Interviewer: The target is an ASCH domain-containing protein from a Euryarchaeota archaeon.

Target sequence: MPRKRKTVKYIMLKRELWPLVKKGIKKITIRRSVRFSEGEEVLIHAGGKIVGRARITNIYRKKMKSIGAEEAEKEGIPLPRLKKMLENTYGRNPEQELTVVEFELVEVFDPPLDPEKKYYGDKSPQEIAEEALKKGMVKDPFEREVLKKLAEGKSIREIAFELGGLEKRKIIRRIVRKYGECLSATS

Starting binder: QEIDFDVSDPDEAFEKLEDYLKENGVSMEELEKKAGEDYIYLLVDEIMNGVFSEESLERAKEILQ

Modelled complex:
């Protein structure tokens, strides 16, 4: 891979877990394995957006059966619920080792950064949708529905799921690019 | 056992994950239906951190059975 390198590492969160991290309630994530180092800064990705930056403060391993009240407190959920979630994710083998990653939030991006913005110039899909709808340039009912959802703040991935699957991302990106180009032509 | 997808961001990882799963007989759509969107996020997380492996694929197949 001589021309392309990973330069940034991520903690990928469910959308609903990001508020817990912001409040300082959720302070760990539990994975099968990681390549993080203590002191390393990583980006936090939630709900299709880059929402913050965290510093890794501790990394340790435990067997599934040994995950206990300390981890539940740092996850911000009851231990039985945590164990059920981990078993559903990684299987029920009590002897499998999991990695506990402790982190602290060091920066919140407000508004969140939209990783799709780099494909459409200086405007995000949400900004493009808002402007195109405001200017009344969206005539197609399907395109209008998609743009309304983008204007509401939904990610392209979320909308693709609602439309029947992730393959729909190409259609959504085409719509965003179309109206992004239309907006550039009128400025 | 670890599989390097050579990606620079999560959206690229999603696309390459789908292709890889398909090559190995796993529909990402069916996996999402059975395991939820959150499991797909976990697999992308593993890819972005360089720890996606044959065990990750095996677990995905197990979930679909």
């Amino acid at each position: 891979m001589p021309r392309k390198r990973k330069t940034v590492k991520y903690i990928m969160l469910k959308r609903e877990l990001w508020p817990l991290v912001k409040k300082g309630i959720k302070k760990i994530t539990i994975r099968r394995s990681v390549r993080f180092s203590e002191g390393e800064e990583v980006l936090i990705h939630a709900g299709g957006k880059i929402v913050g930056r965290a510093r890794i403060t501790n990394i340790y391993r435990k067997k599934m059966k040994s995950i206990g009240a300390e981890e539940a407190e740092k996850e911000g959920i009851p231990l039985p619920r945590l164990k059920k979630m981990l078993e559903n994710t990684y299987g029920r083998n009590p002897e499998q080792e999991l990695t506990v990653v402790e982190f602290e939030l060091v920066e919140v991006f407000d508004p969140p950064l939209d990783p799709e913005k780099k494909y459409y110039g200086d405007k995000s899909p949400q900004e493009i949708a808002e402007e195109a709808l405001k200017k009344g340039m969206v005539k197609d009912p399907f395109e209008r529905e998609v743009l309304k959802k983008l204007a509401e703040g939904k990610s392209i991935r979320e909308i693709a799921f609602e439309l029947g699957g992730l393959e729909k991302r190409k259609i959504i990106r085409r719509i965003v690019r179309k109206y992004g180009e239309c907006l550039s032509a009128t400025s | 056992q670890e599989i390097d997808f050579d990606v620079s961001d999560p959206d690229e990882a999603f696309e390459k994950l789908e292709d890889y799963l398909k090559e190995n007989g796993v529909s990402m759509e069916e996996l999402e239906k059975k395991a939820g969107e959150d499991y797909i996020y976990l697999l992308v997380d593993e890819i972005m951190n360089g720890v996606f492996s044959e065990e990750s694929l095996e677990r995905a197949k197990e979930i679909l059975q």

Designer: Every structure and binding outcome here is predicted from a modelled interface, not measured.

Interviewer: The binder's Asp6 and Glu55 only graze the target's Lys4 and Arg32, respectively. Do D6E and E55D together strengthen binding?

Designer: No, predicted binding weakens. Neither new residue keeps a steady contact, and the binder's Tyr41 loses its hydrogen bond to target Arg157. Both charges are preserved, so side-chain length may matter, but the effects can't be separated.

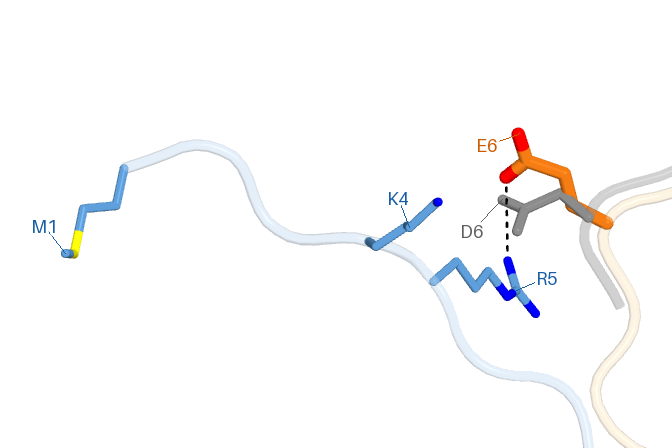
D6E near target Met1, Lys4 and Arg5, with the old side chain gray, the new one orange and target residues blue. In every panel, a dashed line is a polar contact in that particular model; only those that persist from model to model count as bonds in the text.

Interviewer: Binder Ser8 has no lasting contact, while Arg59, in helix 4, hydrogen-bonds to the backbone of target Asn88 and Thr89 and rests on Tyr90. Your verdict on S8V with R59E: tighter, looser or the same?

Designer: Far looser, by prediction, with no reliable bound arrangement. Glutamate cannot donate arginine's hydrogen bonds, which is a plausible cause, though Val8 may contribute.

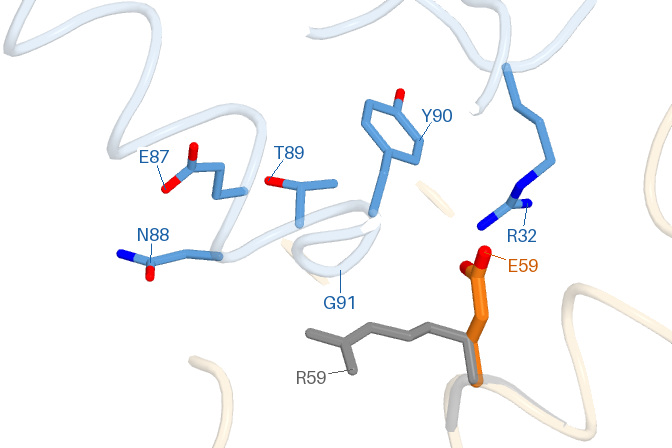
R59E laid onto the earlier design's pose, beside target Arg32 and Glu87 through Gly91.

Interviewer: Asp38, in the binder's helix 3, forms a salt bridge with target Lys14. What is the expected outcome of D38P?

Designer: Probably diminished binding. Proline still touches Lys14 but cannot pair with its charge, and binder Tyr41 loses its bond to Arg157. The missing salt bridge is a likely cost.

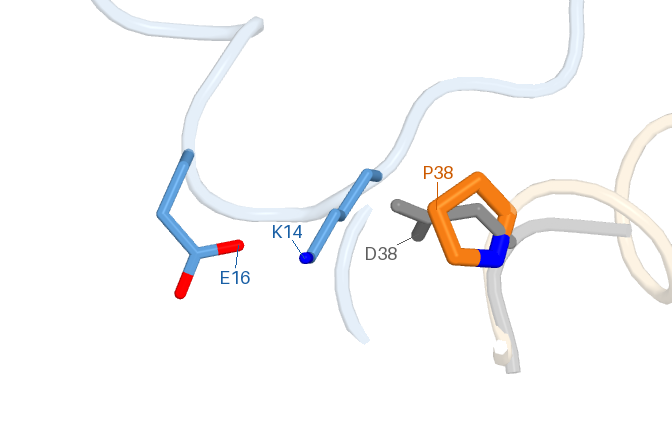
D38P beside target Lys14 and Glu16.

Interviewer: Binder Asp4 sits in a loop with no regular target partner. Tell me if D4W compromises binding.

Designer: Yes, predicted binding is compromised. Tryptophan finds no partner either, so the contacts don't explain the decline.

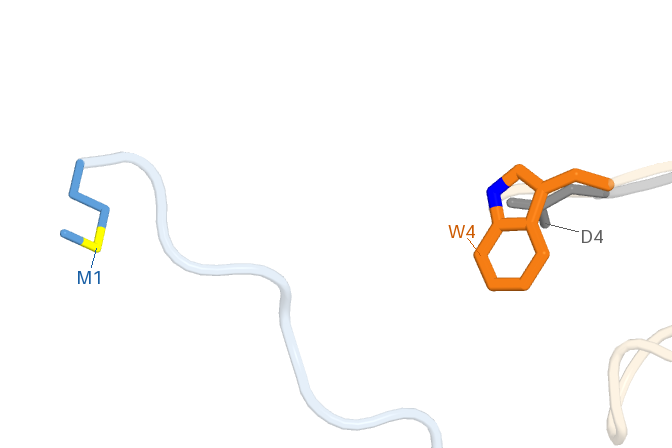
D4W near target Met1.

Interviewer: In the binder's helix 1, Asp11 lies near the target's similarly charged Glu116. In helix 3, Leu42 nestles against target Arg31, Thr89 and Tyr90. Would ordering D11S with L42I give me a better binder?

Designer: Yes, a better one by prediction, and it becomes the baseline. Ser11 hydrogen-bonds to Glu116, while Ile42 keeps leucine's partners. Trading repulsion for a hydrogen bond may explain the gain, though neither substitution is isolated.

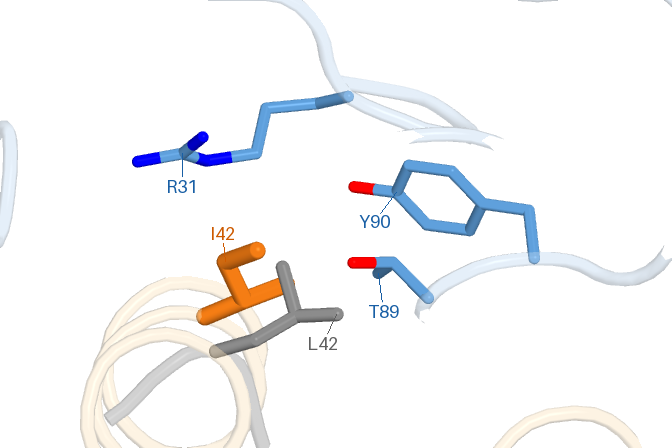
L42I against target Arg31, Thr89 and Tyr90.

Interviewer: Binder Arg59 now bonds to the backbone of target Glu87 as well as Asn88 and Thr89. Does R59S bring stronger binding than the baseline?

Designer: No, modelled binding weakens sharply. Serine merely brushes target Arg32, and the binder's Glu55 and Ser56 lose their polar links to that residue. Serine seems too short to reach the backbone that arginine holds.

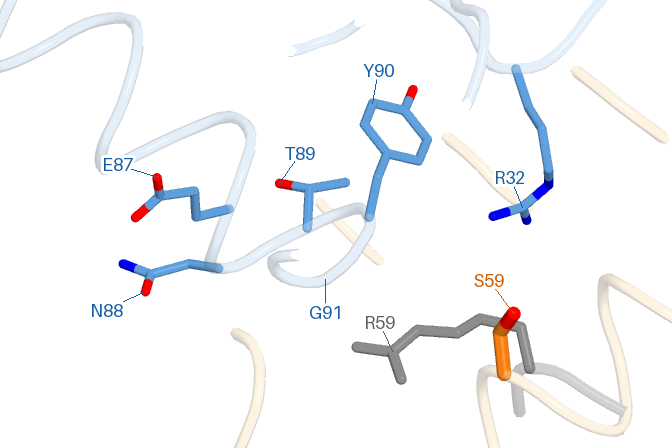
R59S with target Arg32 and Glu87 through Gly91.

Interviewer: Binder Ser11 bonds to target Glu116, and Val51, in a binder loop, lies against target Val34 and Arg35. S11D with V51I: tighter, looser or the same?

Designer: Much looser, the prediction says. Asp11 puts a negative charge back beside Glu116, while Ile51 keeps valine's partners. Renewed repulsion is a reasonable suspect, but extra bulk at 51 could also hurt.

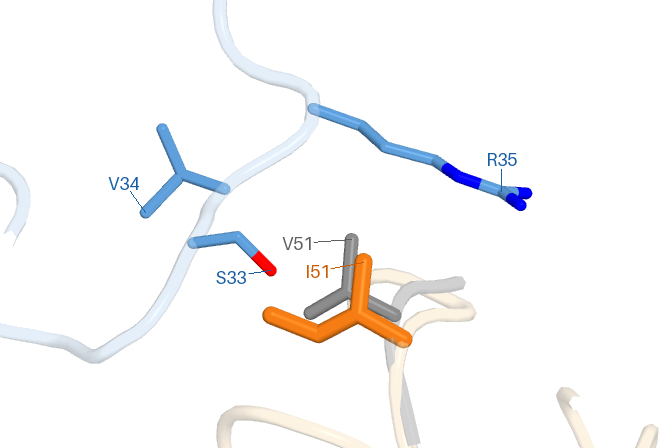
V51I beside target Ser33, Val34 and Arg35.

Interviewer: Binder Val44, in helix 3, touches target Met12, and Arg59 holds the backbone from Glu87 to Thr89. What do you expect from V44F with R59Q?

Designer: Probably greatly diminished binding. Phe44 reaches target His45 as well as Met12, but Gln59 bonds to Arg32 in place of that backbone, and binder Ser11 lets go of its bond to Glu116. This fits a need for arginine at 59, without clearing Phe44.

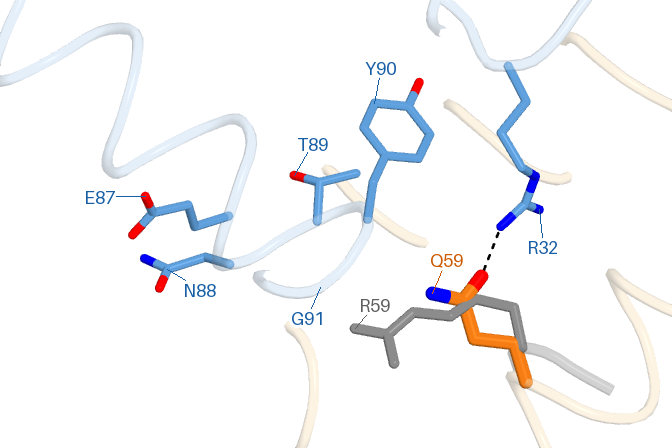
R59Q with target Arg32 and Glu87 through Gly91.

Interviewer: Glu37, in the binder's helix 3, sits near the target's acidic Glu16 and Glu158. Does E37M compromise binding?

Designer: It doesn't; predicted binding strengthens, making this the baseline. Methionine has no steady contact in this model, but binder Tyr39 gains a hydrogen bond to target Arg32, and Ser11's backbone gains one to Arg157. Relief of charge repulsion may be helping.

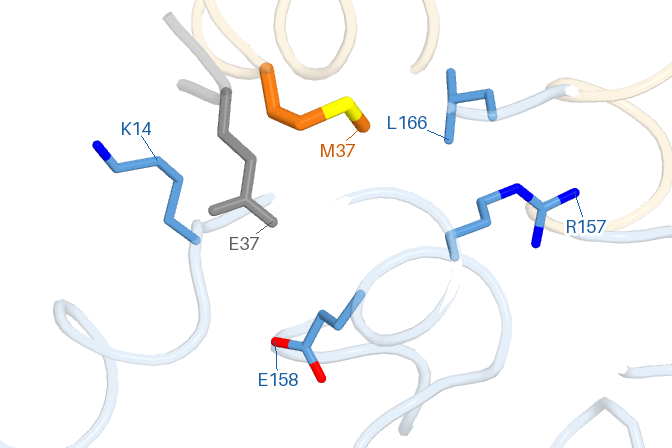
E37M among target Lys14, Arg157, Glu158 and Leu166.

Interviewer: Binder Val51 lies along target Ser33, Val34 and Arg35. Would V51H give me a better binder?

Designer: No, one predicted to be far worse. Histidine keeps those neighbours and adds a hydrogen bond to Ser33's backbone, yet the binder's Ser56 loses its bond to Arg32, and Ser11 its bond to Arg157. Perhaps a larger side chain here shifts the fit.

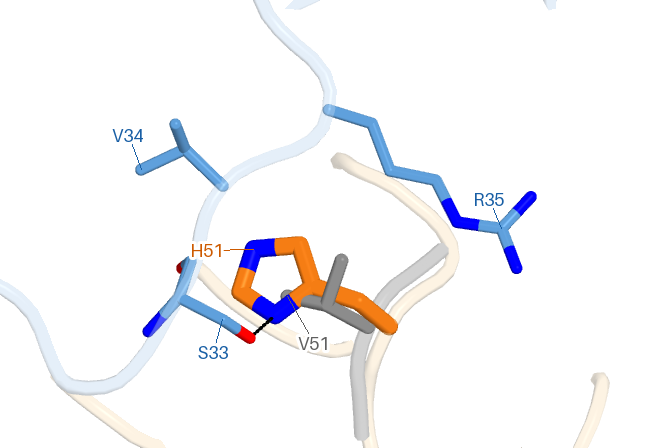
V51H beside target Ser33, Val34 and Arg35.

Interviewer: Binder Asp9 pairs with target Lys118. Asp45, in helix 3, pairs with target Arg31 and hydrogen-bonds to Met12's backbone. Do D9N and D45M together strengthen binding?

Designer: No, predicted binding falls steeply, and the model finds no convincing placement for the binder. Both substitutions remove a charge used in a salt bridge, and methionine is poorly suited to the backbone bond. Either could be responsible.

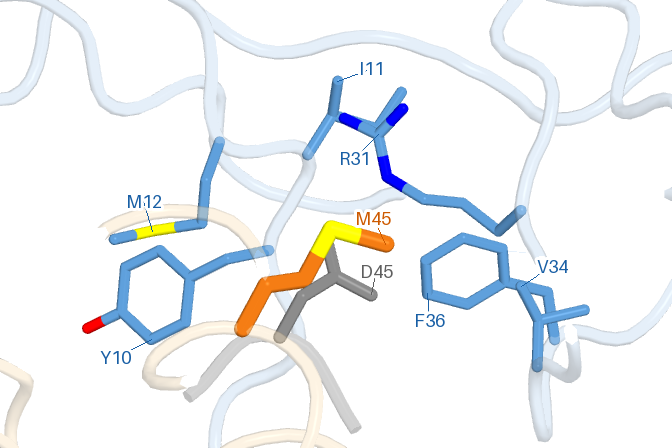
D45M with target Tyr10, Ile11, Met12, Arg31, Val34 and Phe36.

Interviewer: Phe14, in the binder's helix 1, leans on target Arg157, and Glu55, in helix 4, on target Arg32. Your verdict on F14Y with E55F?

Designer: Far looser in the model. Tyr14 has no steady contact. Phe55 still touches Arg32, but binder Tyr39 loses its bond there. The added hydroxyl at 14 or the lost negative charge near Arg32 might be to blame.

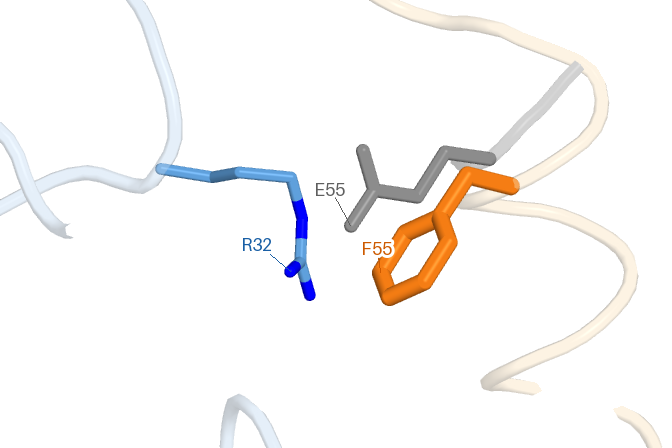
E55F beside target Arg32.

Interviewer: Binder Asp45 still links to the target's Arg31 and Met12 backbone. What is the expected outcome of D45E?

Designer: Probably improved binding, so this is the new baseline. Glutamate keeps both the salt bridge and the hydrogen bond, and also touches target Ile11. Its extra methylene seems to let the same charge fit more snugly against this strand.

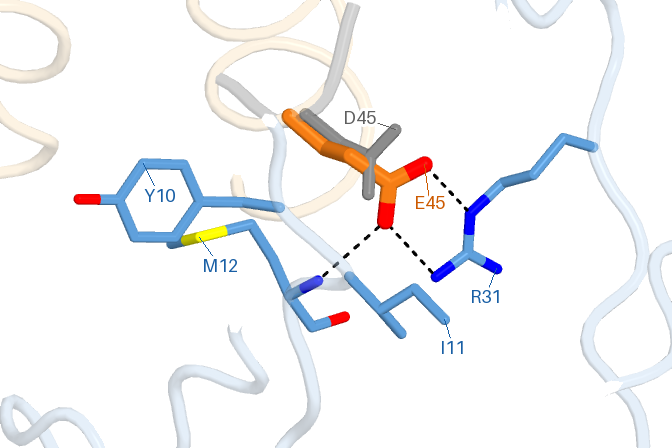
D45E with target Tyr10, Ile11, Met12 and Arg31.

Interviewer: Binder Met37 now touches target Phe161, while Tyr39 bonds to Arg32 and rests on Thr89. Tell me if M37E with Y39F compromises binding.

Designer: It doesn't; the pair is predicted to strengthen it and is carried forward. Phe39 keeps Thr89 but gives up Arg32. Glu37 touches target Lys14, although it is again near Glu16 and Glu158. Elsewhere, binder Glu12 gains a salt bridge to Lys118, and Glu29 meets Phe161. Since removing Glu37 helped earlier, Phe39 may drive the gain, but no design isolates it.

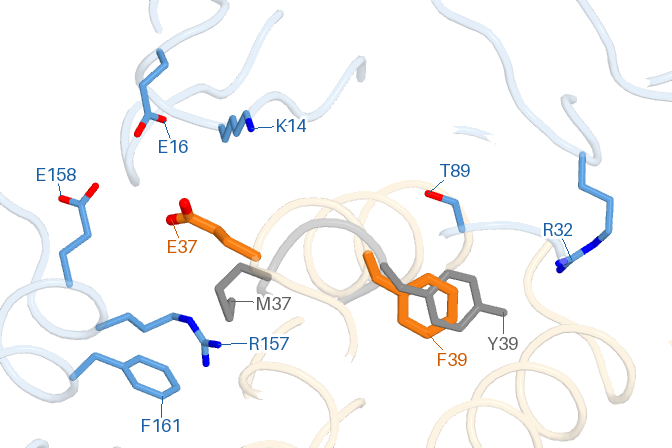
M37E and Y39F with target Lys14, Glu16, Arg32, Thr89, Arg157, Glu158 and Phe161.

Interviewer: Binder Glu45 contacts target Ile11, Met12 and Arg31. Would ordering E45D give me a better binder?

Designer: No, a much worse one by prediction. Aspartate retains the salt bridge and backbone bond but loses Ile11, and binder Glu29 leaves Phe161. This supports the idea that reach matters here, along with charge.

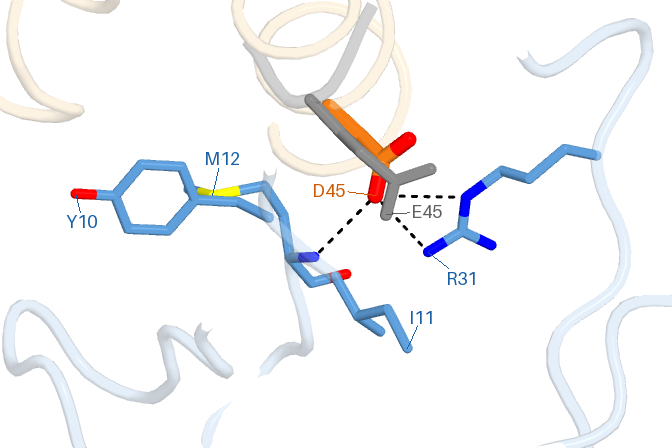
E45D with target Tyr10, Ile11, Met12 and Arg31.

Interviewer: Which design is best overall?

Designer: The one carrying D11S, Y39F, L42I and D45E, with position 37 back to glutamate. Its modelled interface is confident, and it is predicted to bind far better than the starting design.

Final binder: QEIDFDVSDPSEAFEKLEDYLKENGVSMEELEKKAGEDFIYILVEEIMNGVFSEESLERAKEILQ

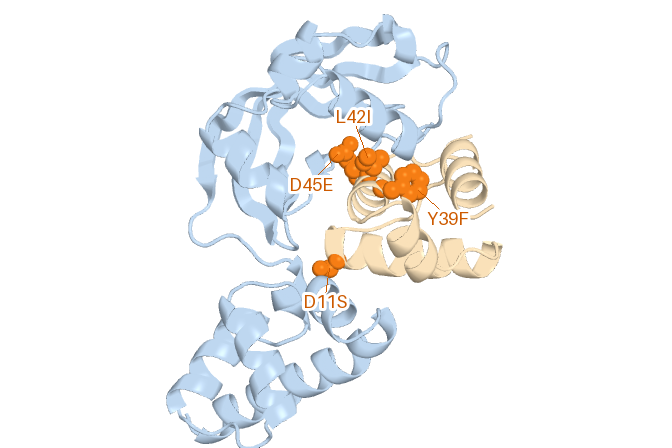
The final complex, with the target pale blue, the binder pale orange and side chains that differ from the start as orange spheres.

Interviewer: What does this target want from a binder?

Designer: The predictions favor a helix 3 that lies against the target's Tyr10 to Lys14 stretch. Glutamate at binder position 45 reaches Ile11, Met12 and Arg31, and aspartate at 38 pairs with Lys14. They also favor arginine at 59 for the backbone around Asn88 and Thr89, and compact valine at 51.

Less certainly, because these changed in pairs, they favor neutral serine at 11 facing Glu116, an acid at 9 for Lys118, and hydrophobic side chains at 14, 39 and 42. Position 37 remains unsettled.

They argue against shortening Glu45, replacing Arg59, putting proline at 38 or enlarging Val51, and probably against an acid beside target Glu116. An added hydrogen bond may not pay off if others are lost.